Engineer: The surface this nanobody covers is a patch of strands and neighbouring helices on a bacterial DUF5615 domain-containing protein.

The target is: MRFIIDAQLPPALARFLASLGEEAIHVLDAGLLEADDGEIWSFALDNGWVIITKDDDFQFRASVSKLYPRIVWVRVGNCSKQKLLEIFKKHWDAIKQELEAGAFLVEVI

The starting nanobody is: EVQLVESGGGLVKPGGSLRLSCAASGFTVSDYVMAWFRQAPGKEREFVSAIRRDGETRYADSVKGRFTISRDNAKNSLYLQMNSLRAEDTAVYYCAAWGDEYGVLTSTLSYDYWGQGTLVTVSS

Co-folded model of the target and the binder:
Amino acid sequence: MRFIIDAQLPPALARFLASLGEEAIHVLDAGLLEADDGEIWSFALDNGWVIITKDDDFQFRASVSKLYPRIVWVRVGNCSKQKLLEIFKKHWDAIKQELEAGAFLVEVI
Amino acid sequence: EVQLVESGGGLVKPGGSLRLSCAASGFTVSDYVMAWFRQAPGKEREFVSAIRRDGETRYADSVKGRFTISRDNAKNSLYLQMNSLRAEDTAVYYCAAWGDEYGVLTSTLSYDYWGQGTLVTVSS
Repeated sequence: MRFIIDAQLPPALARFLASLGEEAIHVLDAGLLEADDGEIWSFALDNGWVIITKDDDFQFRASVSKLYPRIVWVRVGNCSKQKLLEIFKKHWDAIKQELEAGAFLVEVI
Repeated sequence: EVQLVESGGGLVKPGGSLRLSCAASGFTVSDYVMAWFRQAPGKEREFVSAIRRDGETRYADSVKGRFTISRDNAKNSLYLQMNSLRAEDTAVYYCAAWGDEYGVLTSTLSYDYWGQGTLVTVSS
């Protein structure tokens, strides 16, 4: 699976996922830092990428669309970059399992 | 010692109702994320519903509008009211509890404690 990480999350998250053998890119490195949510959405949908985001706008957009990309919605609140990486390190297996089981929305809380 | 004990399962006709109960001991239900999962024969355990510490609820799409999760802090219990039951709701229903600060709400991997299950059969 391939993951695109939204601007509100740190680029270090993409590097962490890559260290686990995943294909992951942050919007900064994809040249999409100035892209709006619609452009990120279209990129993910057209190329089969999973969106990792803190923004509820992607979840809302999915709720009113017939076709939507898979979304990992990070609802952990405000935390340090270090804490966020710890959460993903501990719970990545659960996130991955849900996506492999066919989930289109995975909530990290 | 943490224990979760489910009850209230049984045989019911399509369109019927059941209320499942989960009695908790060894912890306070309002301090945990509490959830119901179910497992049909030959299938993996799947998420049904959860209630967070602050009372926010979530439902699997397949049960939304038909099932209602609730808790009673005085009785230290979790409930699942199941209405408009269908044959596809036939499963063993498990009560589960999550004590960690973070996790994936619908993933069995995030829940620390599990009951032994109660069987619900929906059949004509």

How do they meet?

Analyst: Mostly through the binder's CDR3, which pairs its backbone with target strand residues E107 and I109 and lies against the helices. CDR2 adds salt bridges. Numbering runs sequentially along each chain, not by an antibody scheme. All structures and binding effects here are computed, not measured.

Engineer: Binder D31, in CDR1, has no lasting contact with the target. What does D31T do?

Analyst: It is predicted to be harmless, with no gain, so the baseline stays. Threonine makes no steady contact either, which probably explains why.

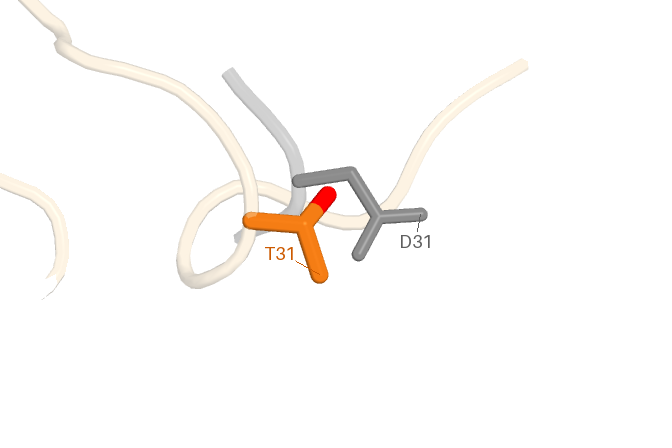
Binder mutation D31T, old side chain gray and new orange, with no target residue (blue in other close-ups) near enough to draw. In every panel, a dashed line is a polar contact in that particular model; a bond that most other predictions lack is treated as absent in the text.

Engineer: In CDR3, T106 hydrogen-bonds to target E98. What about T106S?

Analyst: The predicted effect is positive, and this becomes the baseline. Serine drops a methyl group but keeps the hydrogen bond, while binder L105 stops packing against target I109. These contacts don't explain the gain.

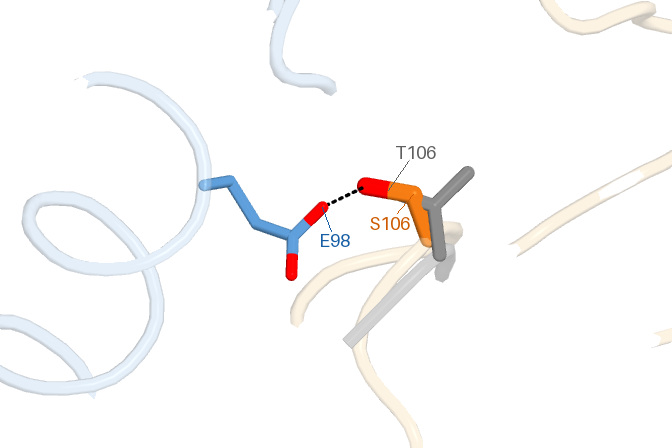
T106S beside target E98.

Engineer: Take R52Y+E101A+Y102H. Binder R52 rests on target I109 near R75, and E101 grazes target K83 and I109. Y102 nestles against target V76, K83, I87 and I109, with a backbone hydrogen bond to H91.

Analyst: That variant is far less likely to bind, by the model, and has no reliable placement. Histidine may be too small and polar for that largely hydrophobic site, though no mutation is isolated.

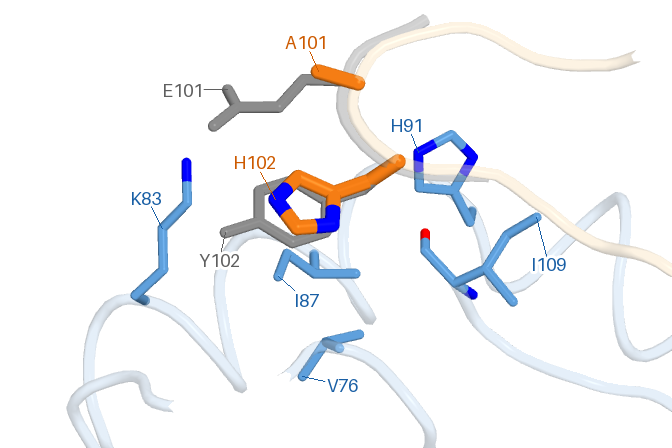
Y102H+E101A with target V76, K83, I87, H91 and I109.

Engineer: CDR3's S107 just brushes A94 and E98 on a target helix. How does S107K fare?

Analyst: It is predicted to weaken binding greatly, leaving the complex uncertain. A long, charged lysine may not fit so near the helix, despite the acidic E98.

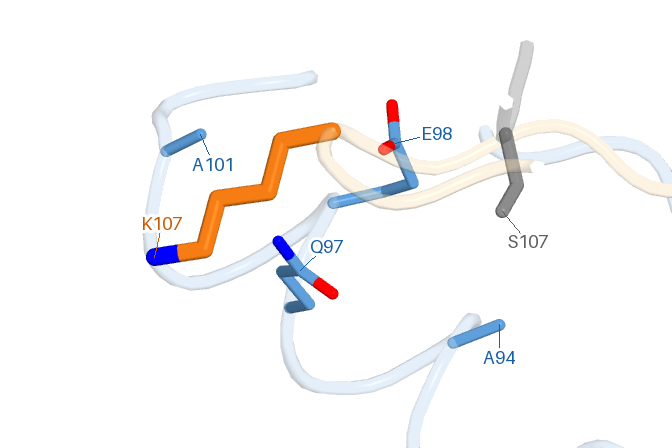
S107K laid onto the baseline pose, with target A94, Q97, E98 and A101.

Engineer: And G103Y? This CDR3 glycine hydrogen-bonds to target I109, backbone to backbone.

Analyst: The predicted effect is strongly negative, and no convincing pose emerges. Glycine probably allows a close approach or backbone bend that tyrosine cannot.

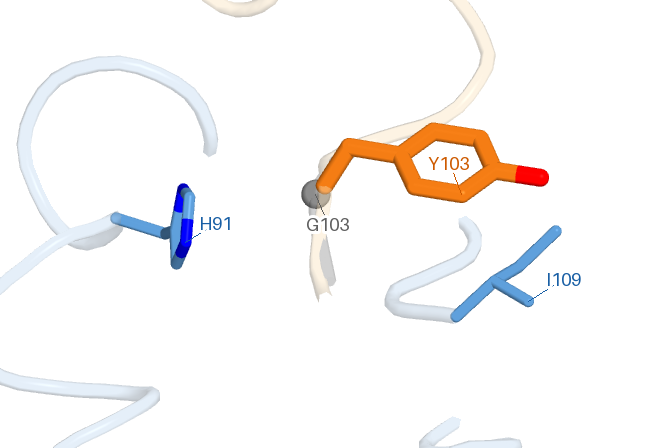
G103Y with target H91 and I109.

Engineer: W98, also in CDR3, leans on target I109. What happens with W98M?

Analyst: This variant is predicted to bind more tightly and becomes the baseline. Methionine still meets I109, and now binder V33 and L105 pack there too. A slimmer, flexible side chain may let them close around the isoleucine.

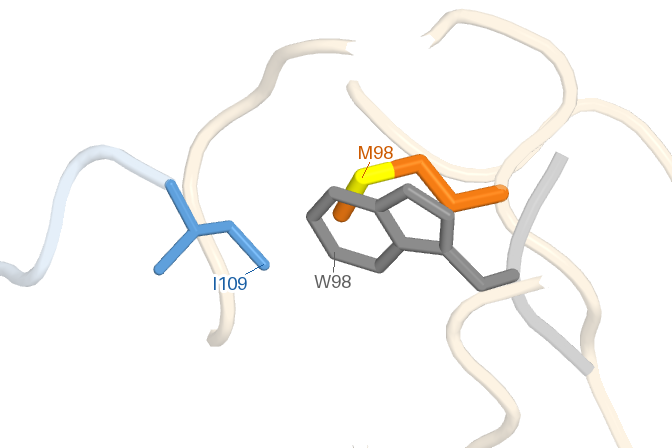
W98M beside target I109.

Engineer: What of G103W, at the glycine bonded to target I109's backbone?

Analyst: It is predicted to be very harmful, with no dependable binding arrangement. As with tyrosine, a bulky ring probably disrupts the backbone pairing.

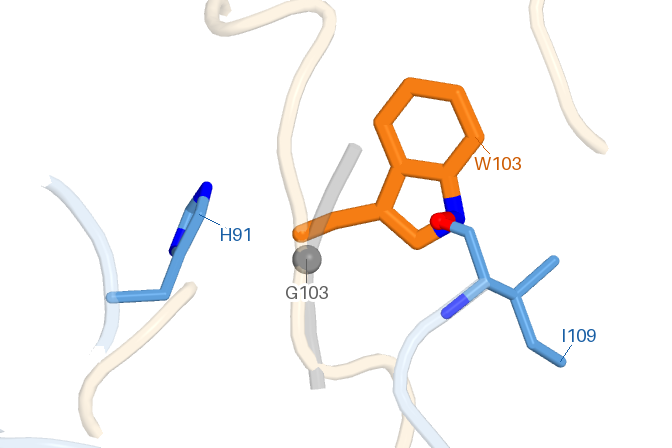
G103W with target H91 and I109.

Engineer: Consider R58H+D100S+S107M. R58 in CDR2 and D100 in CDR3 form salt bridges with target E107 and K90 respectively, and S107 now sits against target E98.

Analyst: Binding is predicted to be much weaker, and the new contacts can't be trusted. Removing both charges could cost those bridges, and methionine may crowd the helix, as suspected for lysine. Their shares can't be separated.

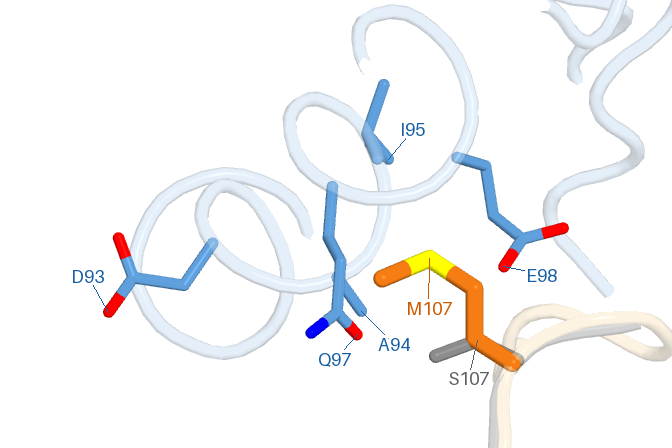
S107M laid onto the baseline pose, with target D93, A94, I95, Q97 and E98.

Engineer: How about D100I+Y102L+S110K? That changes target K90's partner, the ring against target V76 and I87, and a CDR3 serine skimming target H91 and A94.

Analyst: By the model, it is much less likely to bind, and its position is unresolved. Leucine is hydrophobic but may not replace a broad, flat ring. Either other mutation could also contribute.

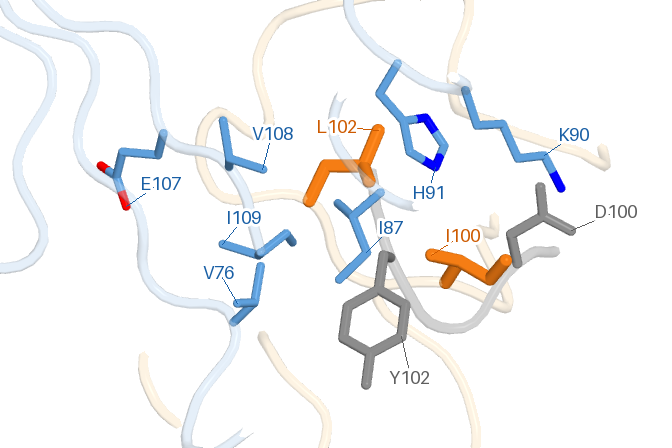
Y102L+D100I laid onto the baseline pose, with target V76, I87, K90, H91, E107, V108 and I109.

Engineer: And D100E alone, at that salt bridge to target K90?

Analyst: The predicted effect is neutral, so the baseline keeps aspartate. Glutamate preserves the bridge, and the flexible lysine presumably accommodates its extra length.

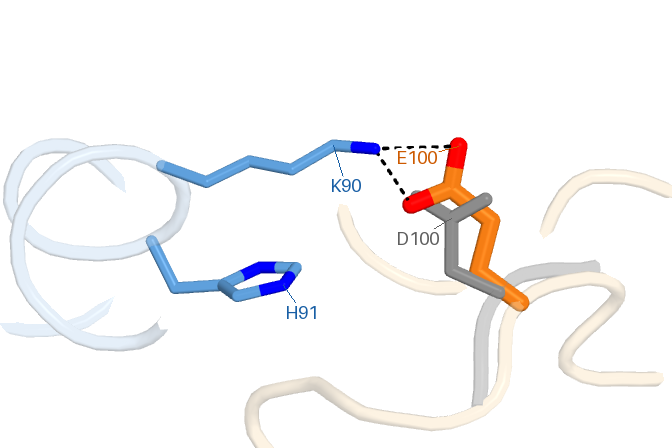
D100E with target K90 and H91.

Engineer: Binder S106 hydrogen-bonds to target E98. What does reverting it with S106T do?

Analyst: Predicted binding is about unchanged, and serine stays. Threonine makes the same bond. Serine's earlier advantage doesn't show alongside M98, so it may depend on context.

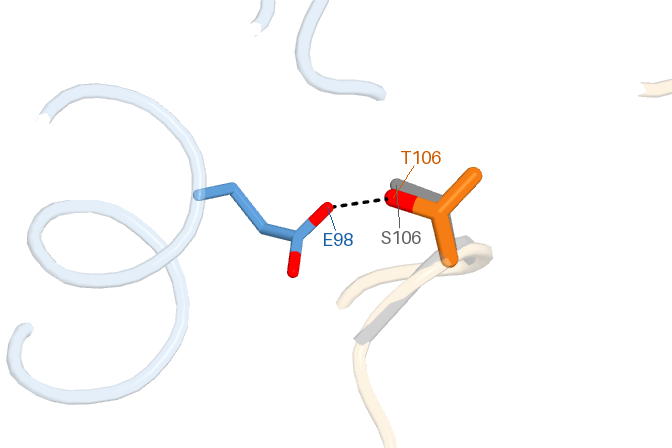
S106T beside target E98.

Engineer: In E56Q+D100N+L105N, the two binder acids bridge to target R75 and K90. L105 pairs backbones with target E107 and packs against it and I109.

Analyst: Together these are predicted to weaken binding sharply, with no trustworthy pose. Amides can't form salt bridges, and asparagine is a poor cover for isoleucine, so either kind of loss could be responsible.

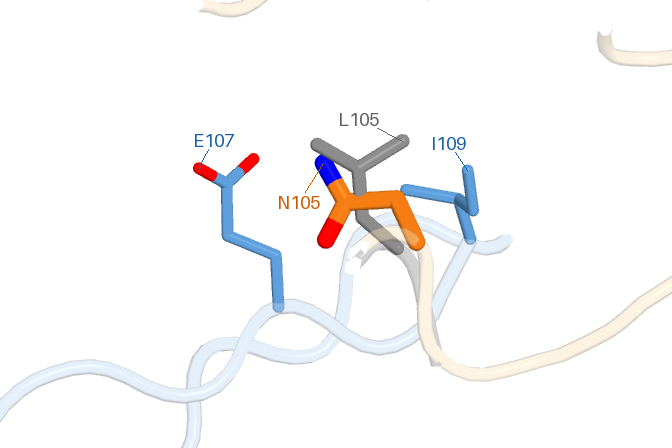
L105N with target E107 and I109.

Engineer: What about R52L+Y102M+G103I? All three original residues contact target I109, the glycine through its backbone.

Analyst: The predicted effect is heavily negative, and the binder can't be placed with confidence. Losing glycine could suffice, given the single mutations there, though losing the ring may add to it.

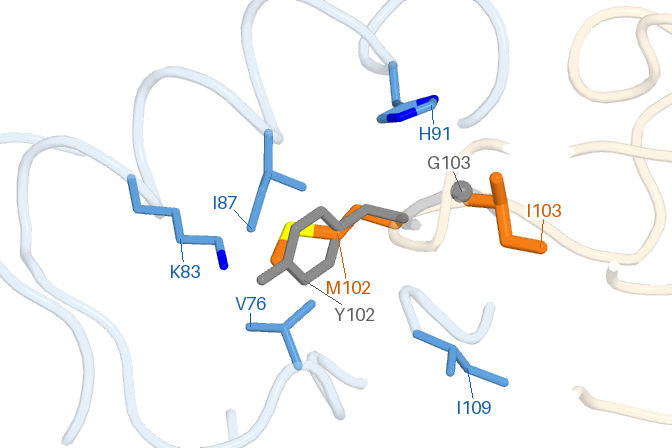
Y102M+G103I with target V76, K83, I87, H91 and I109.

Engineer: And S106I, at the serine that hydrogen-bonds to target E98?

Analyst: It is about as likely to bind, by the model, so the baseline holds. Isoleucine packs against E98 instead. Binder D100 gains packing with target K90 and H91 and a hydrogen bond to H91, while R52 is no longer near target R75's like charge. However, V33 loses target I109 and E56 loses its bridge to R75. These shifts may cancel out.

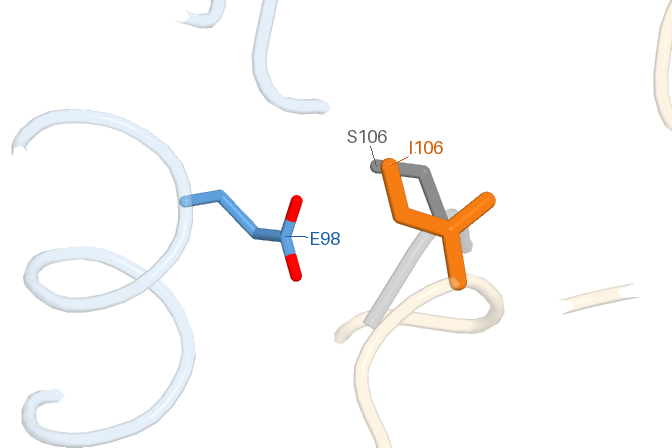
S106I beside target E98.

Engineer: Then Y102I+G103E+L109S? Besides the ring and glycine that meet target I109, it changes a CDR3 leucine lying on target A94 and Q97.

Analyst: That variant is predicted to bind far more weakly, without a credible complex. Replacing the glycine and ring again offers a plausible cause, and serine would cover less of the helix.

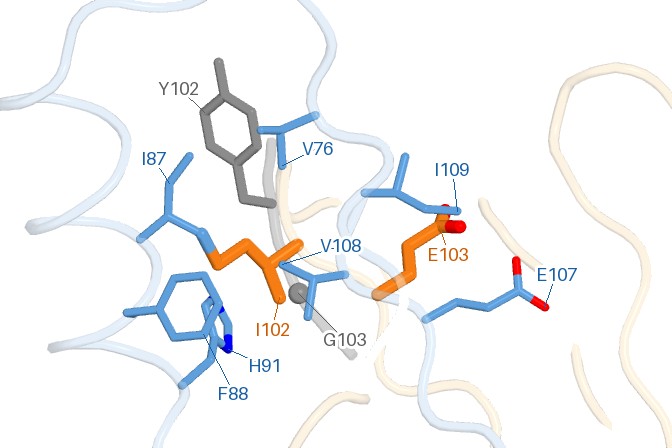
Y102I+G103E with target V76, I87, F88, H91, E107, V108 and I109.

Engineer: How does R52L+D100G+Y102F do? R52 touches target I109 near R75, D100 bridges to target K90, and Y102 lies among target V76, K83, I87 and I109.

Analyst: The combination is predicted to be helpful and becomes the baseline. Phenylalanine keeps tyrosine's packing and the backbone bond to target H91, so the hydroxyl looks dispensable. L52 only grazes R75 and I109, and G100 has no steady contact. Relieving repulsion between the arginines or burying a less polar ring may help, but no single mutation can take the credit.

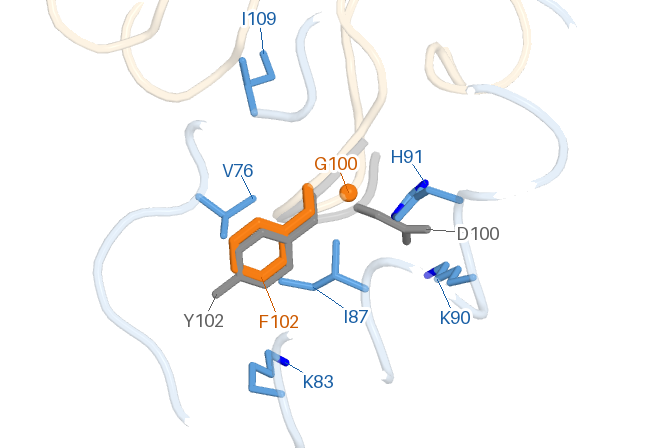
Y102F+D100G with target V76, K83, I87, K90, H91 and I109.

Engineer: Which design is best overall?

Analyst: The one carrying R52L+W98M+D100G+Y102F+T106S. It is predicted to bind far more tightly than the start, with a confidently modelled interface.

Its sequence is: EVQLVESGGGLVKPGGSLRLSCAASGFTVSDYVMAWFRQAPGKEREFVSAILRDGETRYADSVKGRFTISRDNAKNSLYLQMNSLRAEDTAVYYCAAMGGEFGVLSSTLSYDYWGQGTLVTVSS

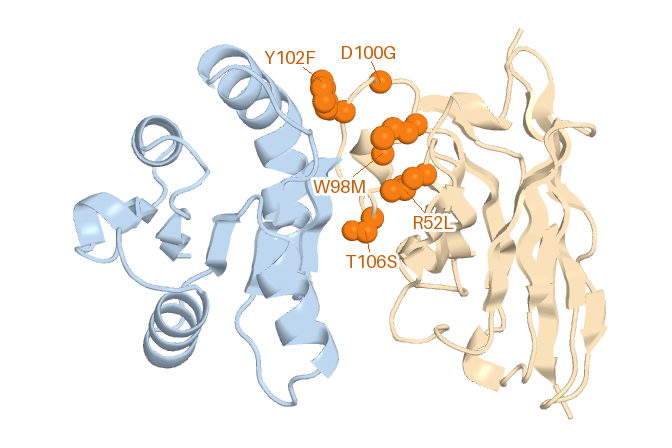
The final complex, target pale blue and binder pale orange, with side chains that differ from the start as orange spheres.

Engineer: So what does this target want from a binder?

Analyst: The predictions favor a CDR3 whose G103 and L105 pair backbones with target I109 and E107. They favor hydrophobic packing around I109 from binder V33, M98 and L105, and phenylalanine or tyrosine at 102, reaching target V76 and I87. Binder V104 and L109 cover the helix around target A94, with a small serine at 107, while 106 accepts serine, threonine or isoleucine.

Binder E56 and R58 supply opposite charges to target R75 and E107, though neither is tested alone, and the bridge to target K90 appears expendable. The clearest things to avoid are bulk at binder 103 and lysine at 107. Histidine or aliphatic residues at 102 and a polar residue at 105 also look unfavorable, but that evidence comes only from combined mutations.